Side-chain replacements in a minibinder against a bacterial ribosomal subunit interface protein

Target sequence: MQINIKATKMQLTPKIKDYVQEKMDMLERYLGNIPVHNCDVEIGKSVGGQHCGEIYRAEVNLKVPGELLRVEKTEKDLVKAIDKVKDHLRMSIKKYKEKKITKKRKGNIARSEPDQGEN

Starting binder sequence: SEELYEKYKSRAKKFLNDEDVREFFDIYRRILENISEDGSEDDIIDALDAVLDRFMRRAFYRSLEEEEEEE

In silico complex, binder last:
């Protein structure tokens, strides 16, 4: 899947870029035939509260038909933040697909119960 | 299935060393044995992806340590 990666207050090294790319590619299975209009990934060092040290932020904005799936996570470990974003975005994709399946099954739910005739 | 195995083999070998690949596939087989009757293919894939995520994160940091030592 084609993604746009932006790094803030940190260097976007090839290893980091490849890690992000592979994690987003793992989501393609859950997307199936759903077209991706846009996938923006932001990663970077974030200033935590005054009582926290440096933390890393990862954010993905995945634009699909009718919805923007957005996940943001902060962690003391950059790749852990990326993994959490991927995992939570996977769940958002599943919910998005279940909404589409529910719309399709709304028409089909009458089949799973005894058919009461056509209305 | 053979397609699922090849997919994970390719991904694992891309990011993991041989020892990690063996360890990952030991877990892979255990997941298949434990989910087979009532689990959907999606549940199996979710479990495998979660394990691979942990292995990929460990391997990423190992590669960074190797770069620092080489410089």
């Amino acid at each position: 899947m084609q993604i746009n990666i932006k790094a803030t207050k940190m260097q976007l090294t090839p290893k980091i870029k490849d890690y992000v790319q592979e994690k987003m590619d793992m989501l393609e299975r859950y997307l199936g035939n759903i077209p991706v209009h846009n996938c923006d990934v932001e990663i970077g060092k974030s200033v935590g509260g005054q009582h926290c040290g440096e933390i890393y932020r990862a954010e993905v904005n995945l634009k699909v038909p009718g919805e923007l799936l957005r996940v943001e996570k902060t962690e003391k470990d950059l790749v852990k933040a990326i993994d959490k974003v991927k995992d939570h975005l996977r769940m958002s994709i599943k919910k998005y697909k279940e909404k589409k399946i529910t719309k399709k099954r709304k028409g089909n739910i009458a089949r799973s119960e005894p058919d009461q005739g056509e209305n | 299935s053979e397609e699922l195995y090849e997919k994970y083999k390719s991904r694992a070998k891309k990011f993991l060393n041989d020892e990690d690949v063996r360890e990952f596939f030991d877990i892979y087989r255990r997941i298949l044995e434990n989910i087979s009757e009532d689990g959907s293919e999606d549940d199996i894939i979710d479990a495998l992806d979660a394990v691979l995520d942990r292995f990929m994160r460990r391997a990423f940091y190992r590669s960074l340590e190797e770069e620092e030592e080489e410089e």

The site is mostly helical. Target residues Tyr19, Met26, Tyr30 and Val79 offer packing surfaces among charged groups, including Glu22, Lys23, Arg29, Asp83 and Lys86. The 71-residue binder meets them with its first and third helices. All structures and outcomes here come from computation, not from measured affinities. Each variant is built on, and compared with, the best design so far, called the incumbent. Replacements are always in the binder.

The first variant changes Ile45 to Met in the third helix, where isoleucine packs against the target's Arg29. Computed binding is about the same. Methionine keeps that contact, and although binder residues Asp42 and Asp46 gain salt bridges to Arg29, there is no net benefit. Either hydrophobic side chain appears to serve.

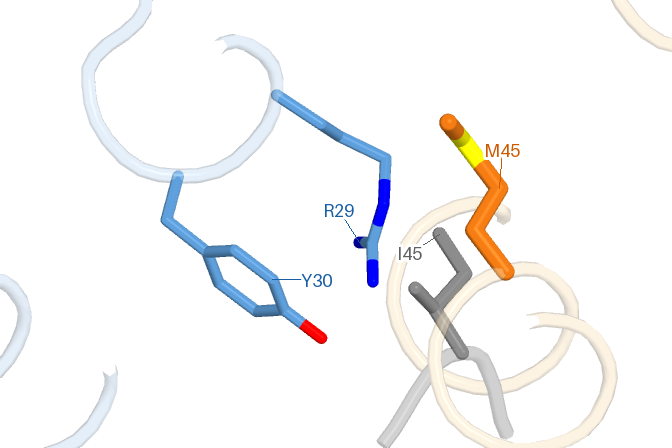
Ile45 to Met beside target Arg29 and Tyr30, with the old side chain gray, the new one orange and target residues blue. Here and below, any dashes link polar atoms that lie close in one sampled model; a bond that most other predictions lack is treated as absent in the text.

The next variant combines Lys14 to Met, Phe60 to Leu and Leu64 to Arg. Lys14 forms a salt bridge with target Glu22, Phe60 packs against Lys15, Ile16, Tyr19 and Val79, and Leu64 grazes Lys15. The modelled interface deteriorates, and the binder cannot be placed reliably. Leucine may underfill the space the ring occupied, and arginine may repel Lys15, but these effects are not separated.

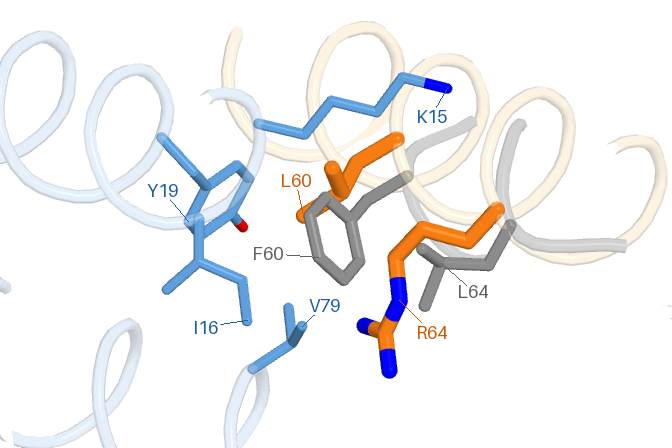
Phe60 to Leu and Leu64 to Arg, with target Lys15, Ile16, Tyr19 and Val79.

Lys14 to Pro alters the first-helix partner of target Glu22 on its own. Computed binding holds level. Proline makes no stable target contact, while binder Leu52 settles against Met26. The salt bridge therefore seems dispensable, and its loss is unlikely to explain the preceding result.

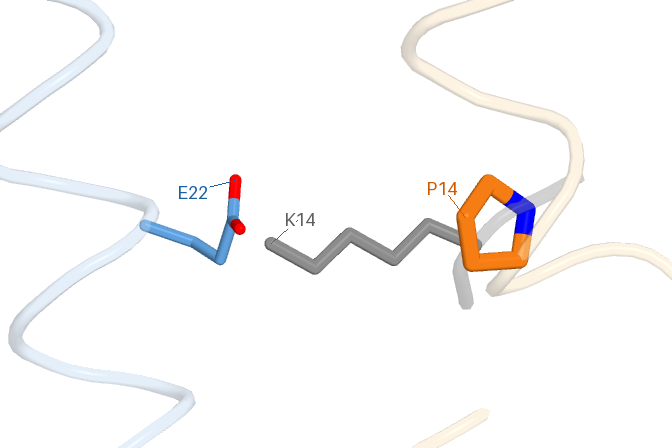
Lys14 to Pro, with target Glu22.

Asp53 to His replaces a third-helix residue that pairs with target Lys23 and Lys86 while lying close to the like-charged Asp83. Computed binding goes down, and no dependable arrangement of the complex emerges. The bulkier ring may fit poorly among these charged side chains.

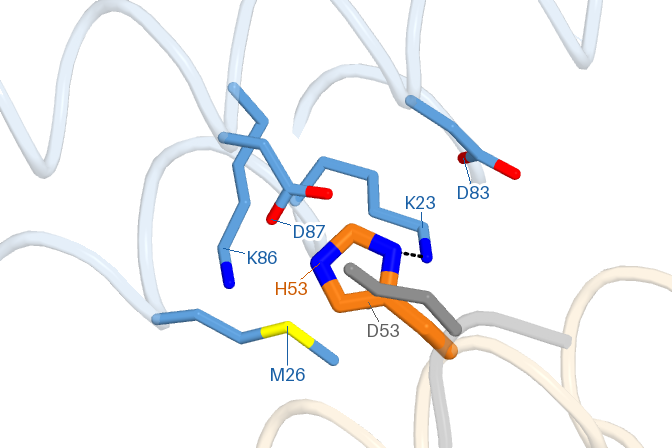
Asp53 to His, with target Lys23, Met26, Asp83, Lys86 and Asp87.

Another variant joins Lys14 to Met, Glu41 to Arg and Asp49 to Met. Lys14 pairs with target Glu22, Glu41 has no regular partner, and Asp49 packs on Met26 and hydrogen-bonds to Tyr30. The modelled interface deteriorates, leaving the binding geometry uncertain. Methionine at 49 cannot replicate that hydrogen bond, a plausible cause, though the other replacements may contribute.

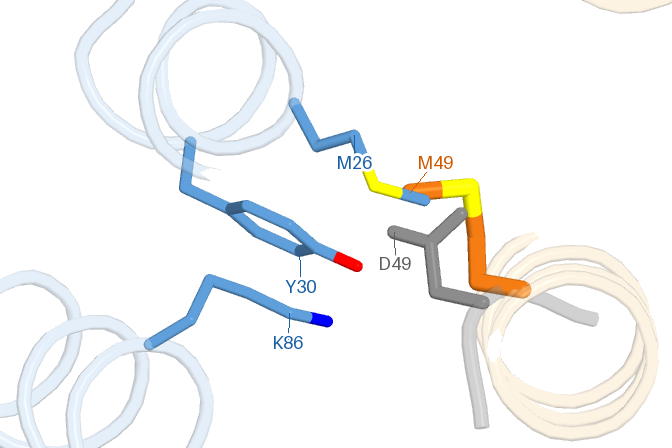
Asp49 to Met, with target Met26, Tyr30 and Lys86.

Asp46 to Asn is paired with Tyr61 to Trp. Asp46 hydrogen-bonds to target Tyr30 and forms salt bridges with Arg90 and Lys94; Tyr61 hydrogen-bonds to the loop residue Asp77 and packs on it and Val79. Computed binding changes little. Asn46 only brushes Tyr30 and Arg90, whereas Trp61 keeps the bond and packing at Asp77. Both replacements may be tolerated, or their effects may cancel.

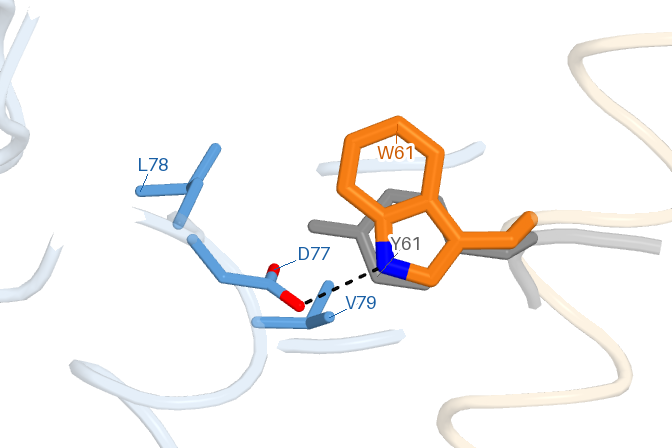
Tyr61 to Trp, with target Asp77, Leu78 and Val79.

In the first helix, Arg11 to Lys changes a residue that pairs with target Glu22 and packs on Met26. The modelled interface is comparable to the incumbent's. Lysine loses both contacts and sits near the positive Arg29, but new packing by binder Asp49 on Tyr30 and Leu52 on Met26 may compensate.

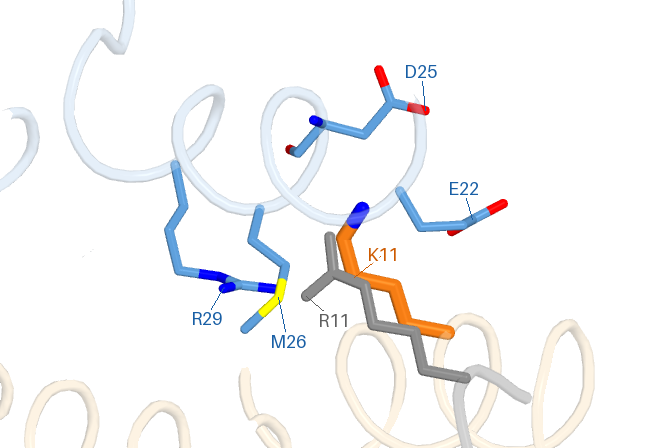
Arg11 to Lys, with target Glu22, Asp25, Met26 and Arg29.

Glu41 to Pro and Leu52 to Tyr alter, respectively, a residue without a steady partner and one in marginal contact with target Met26. Computed binding is essentially unchanged. Pro41 stays clear of the target, while Tyr52 packs on Met26 and hydrogen-bonds to Glu22. The contacts do not explain why this brings no gain, and the starting design remains the incumbent.

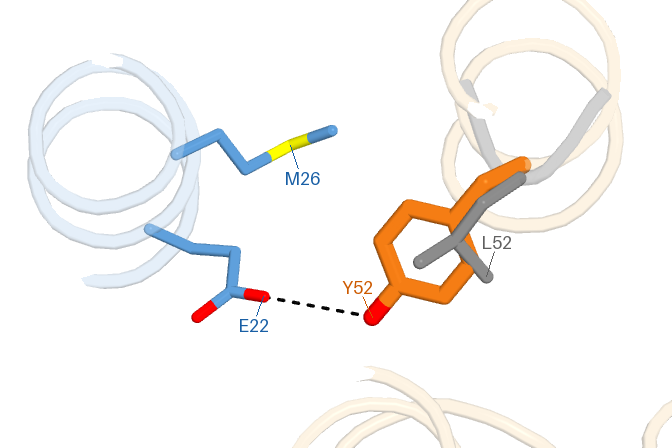
Leu52 to Tyr, with target Glu22 and Met26.

Lys7 to Ser and Arg11 to Gln are made together in the first helix. Lys7 lies near the like-charged target Arg29, and Arg11 contacts Glu22 and Met26. The modelled interface improves, and this variant becomes the incumbent. Ser7 hydrogen-bonds to Arg29, including through the backbone, and Gln11 bonds to Arg29 and to both the side chain and backbone of Glu22. Neutral polar groups probably relieve repulsion and suit a spot flanked by opposite charges, although neither replacement can be credited alone.

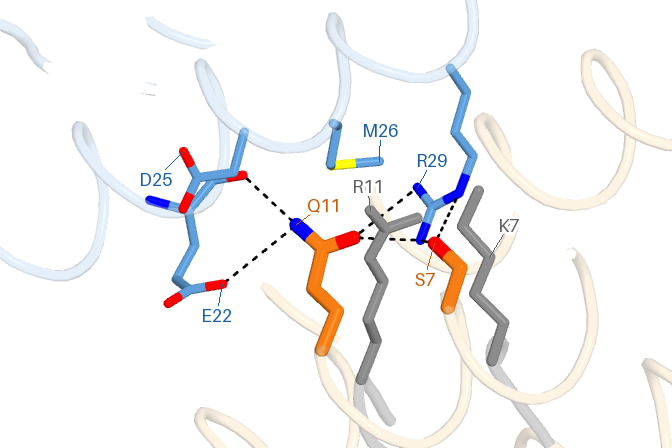
Arg11 to Gln and Lys7 to Ser, with target Glu22, Asp25, Met26 and Arg29.

On this background come Lys14 to His, Phe15 to Tyr and Asp53 to Ser. Lys14 now packs on target Glu22, Phe15 on Tyr19 and Glu22, and Asp53 pairs with Lys23 and Lys86. Computed binding goes up, and all three replacements are carried forward. His14 adds a hydrogen bond to Glu22, Tyr15 extends its packing to Asp18, and Ser53 hydrogen-bonds to Lys23. Individual contributions are unresolved, but position 53 evidently need not be charged, which suggests that histidine's problem there is size or shape.

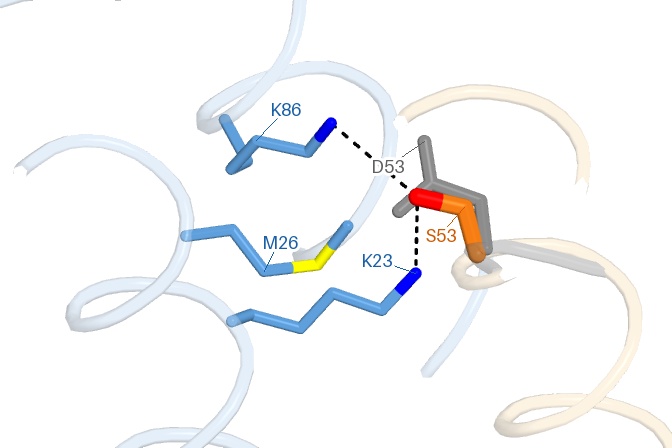
Asp53 to Ser, with target Lys23, Met26 and Lys86.

Asp42 to Glu lengthens a third-helix side chain that has no consistent target contact. The modelled interface neither improves nor deteriorates appreciably. Glutamate reaches target Lys94, packing against it and forming a salt bridge. Such a pair at the edge of the site may be too exposed to water to add much.

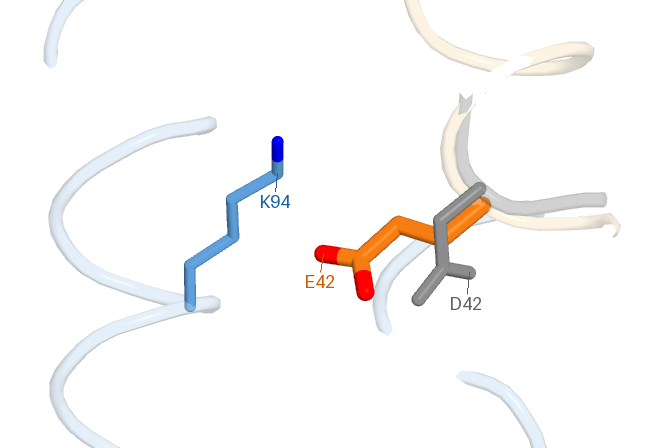
Asp42 to Glu, with target Lys94.

Leu4 to Ile, Asp46 to Pro and Leu64 to Val form the next variant. The leucines lightly touch target Arg29 and Lys15, respectively, and Asp46 engages Tyr30, Arg90 and Lys94. Computed binding goes down. Ile4 and Val64 lose steady contact, and Pro46 retains only packing on Tyr30. Since the variant with Asn46 gave up the same salt bridges without penalty, distortion of the helix by proline is a likelier, though unisolated, cause.

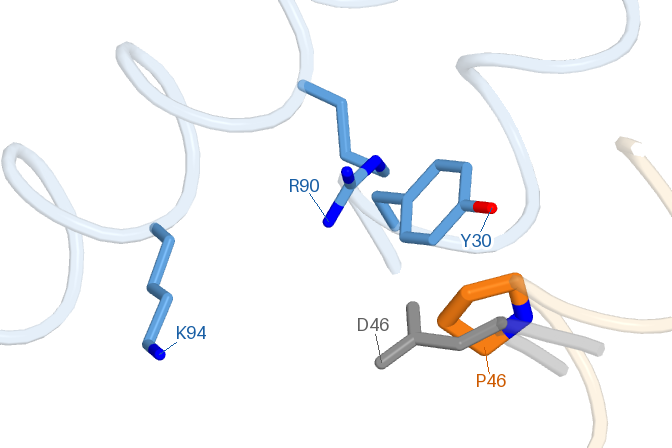
Asp46 to Pro, with target Tyr30, Arg90 and Lys94.

His14 to Asn, Tyr15 to Arg and Glu67 to Val are introduced together. His14 bonds to and packs on target Glu22, Tyr15 lies against Asp18, Tyr19 and Glu22, and Glu67 pairs with Lys15. The modelled interface deteriorates. Asn14 disengages, Arg15 forms a salt bridge with Glu22 but leaves Asp18 and Tyr19, and Val67 merely packs on Lys15. Binder Gln11 also loses its bonds to Glu22, so the new charge pair may be a poor exchange for ring packing and hydrogen bonds.

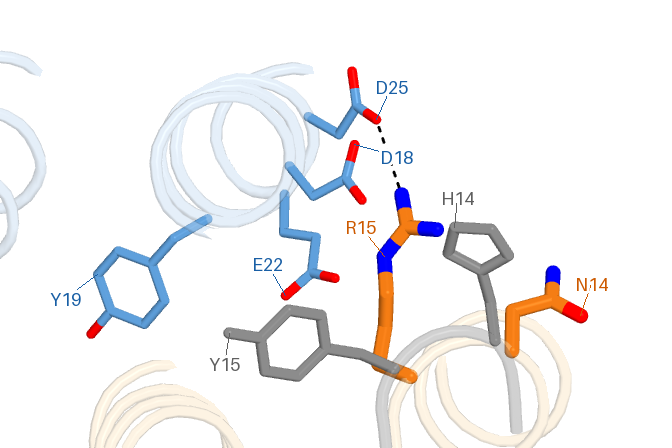
Tyr15 to Arg and His14 to Asn, with target Asp18, Tyr19, Glu22 and Asp25.

Asp49 to Pro changes a residue that, in the incumbent, packs on target Met26 and Tyr30, pairs with Lys86 and lies near the like-charged Asp87. Computed binding goes down sharply, with no credible placement of the binder. Proline lacks both a polar side chain and a backbone amide hydrogen, and probably disrupts the third helix where it meets the target.

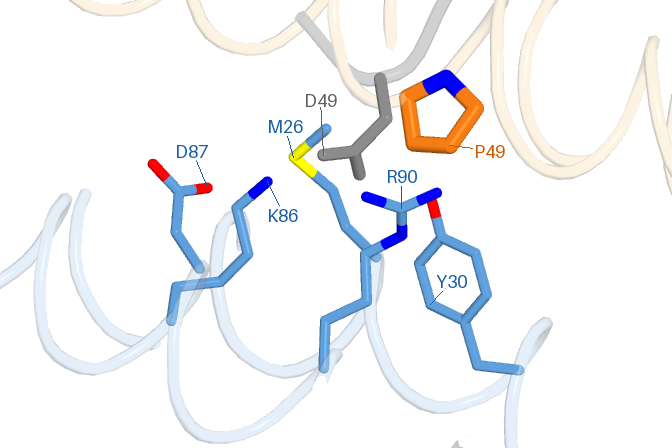
Asp49 to Pro, with target Met26, Tyr30, Lys86, Asp87 and Arg90.

Further along that helix, Tyr61 to Pro replaces the ring that packs on and hydrogen-bonds to target Asp77. The modelled interface deteriorates severely, and the complex is no longer confidently predicted. Unlike tryptophan, proline offers no aromatic hydrogen-bond donor, and it may also bend the helix beside binder Phe60.

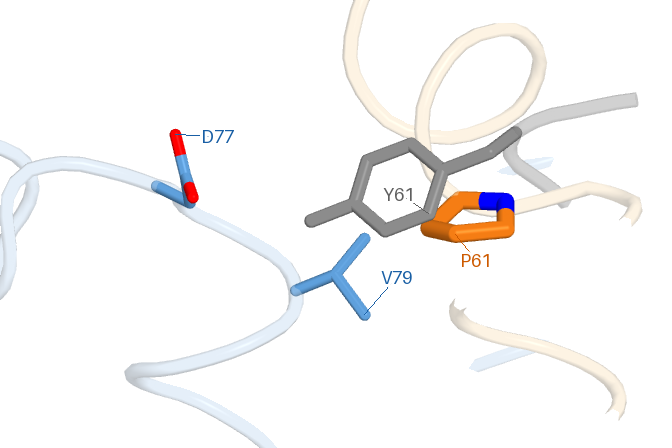
Tyr61 to Pro, with target Asp77 and Val79.

Asp49 to Asn removes the charge near target Lys86 and Asp87 from a side chain resting on Met26 and Tyr30. Computed binding goes up, making this variant the incumbent. Asn49 packs on Met26 and hydrogen-bonds to its backbone, as well as to Arg29 and Tyr30. The amide probably helps because it can both donate and accept hydrogen bonds, keeps aspartate's size and avoids repulsion from Asp87.

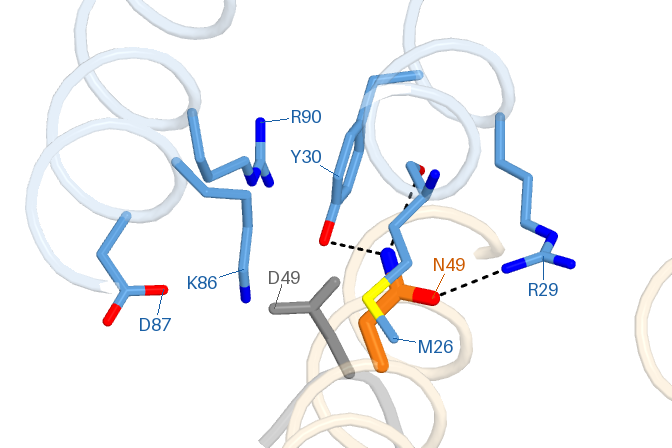
Asp49 to Asn, with target Met26, Arg29, Tyr30, Lys86, Asp87 and Arg90.

This variant is the best overall, with a confidently modelled interface and computed binding far above that of the start. It carries Ser7, Gln11, His14, Tyr15, Asn49 and Ser53.

Final binder sequence: SEELYESYKSQAKHYLNDEDVREFFDIYRRILENISEDGSEDDIIDALNAVLSRFMRRAFYRSLEEEEEEE

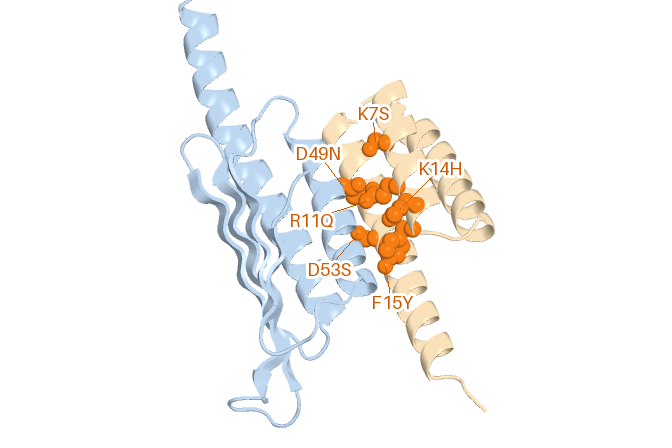
The final complex, with the target pale blue, the binder pale orange and side chains that differ from the start as orange spheres.

Against this target, the predictions favor neutral hydrogen-bonding side chains facing the charged helical surface. The clearest case is asparagine at binder position 49, beside target Met26, Arg29 and Tyr30. Support for the others comes in groups: Ser7 with Gln11 toward Arg29 and Glu22, and His14 and Tyr15 near Glu22 with a small Ser53 at Lys23. The favored designs retain binder Met56 and Phe60 packed against target Tyr19, Arg57 paired with Asp83, and an aromatic donor at 61 for Asp77. The predictions give little reward for extra peripheral salt bridges, and argue against positive charge beside target Arg29, histidine at 53, and proline along the contacting stretch of the third helix, especially at 49 and 61.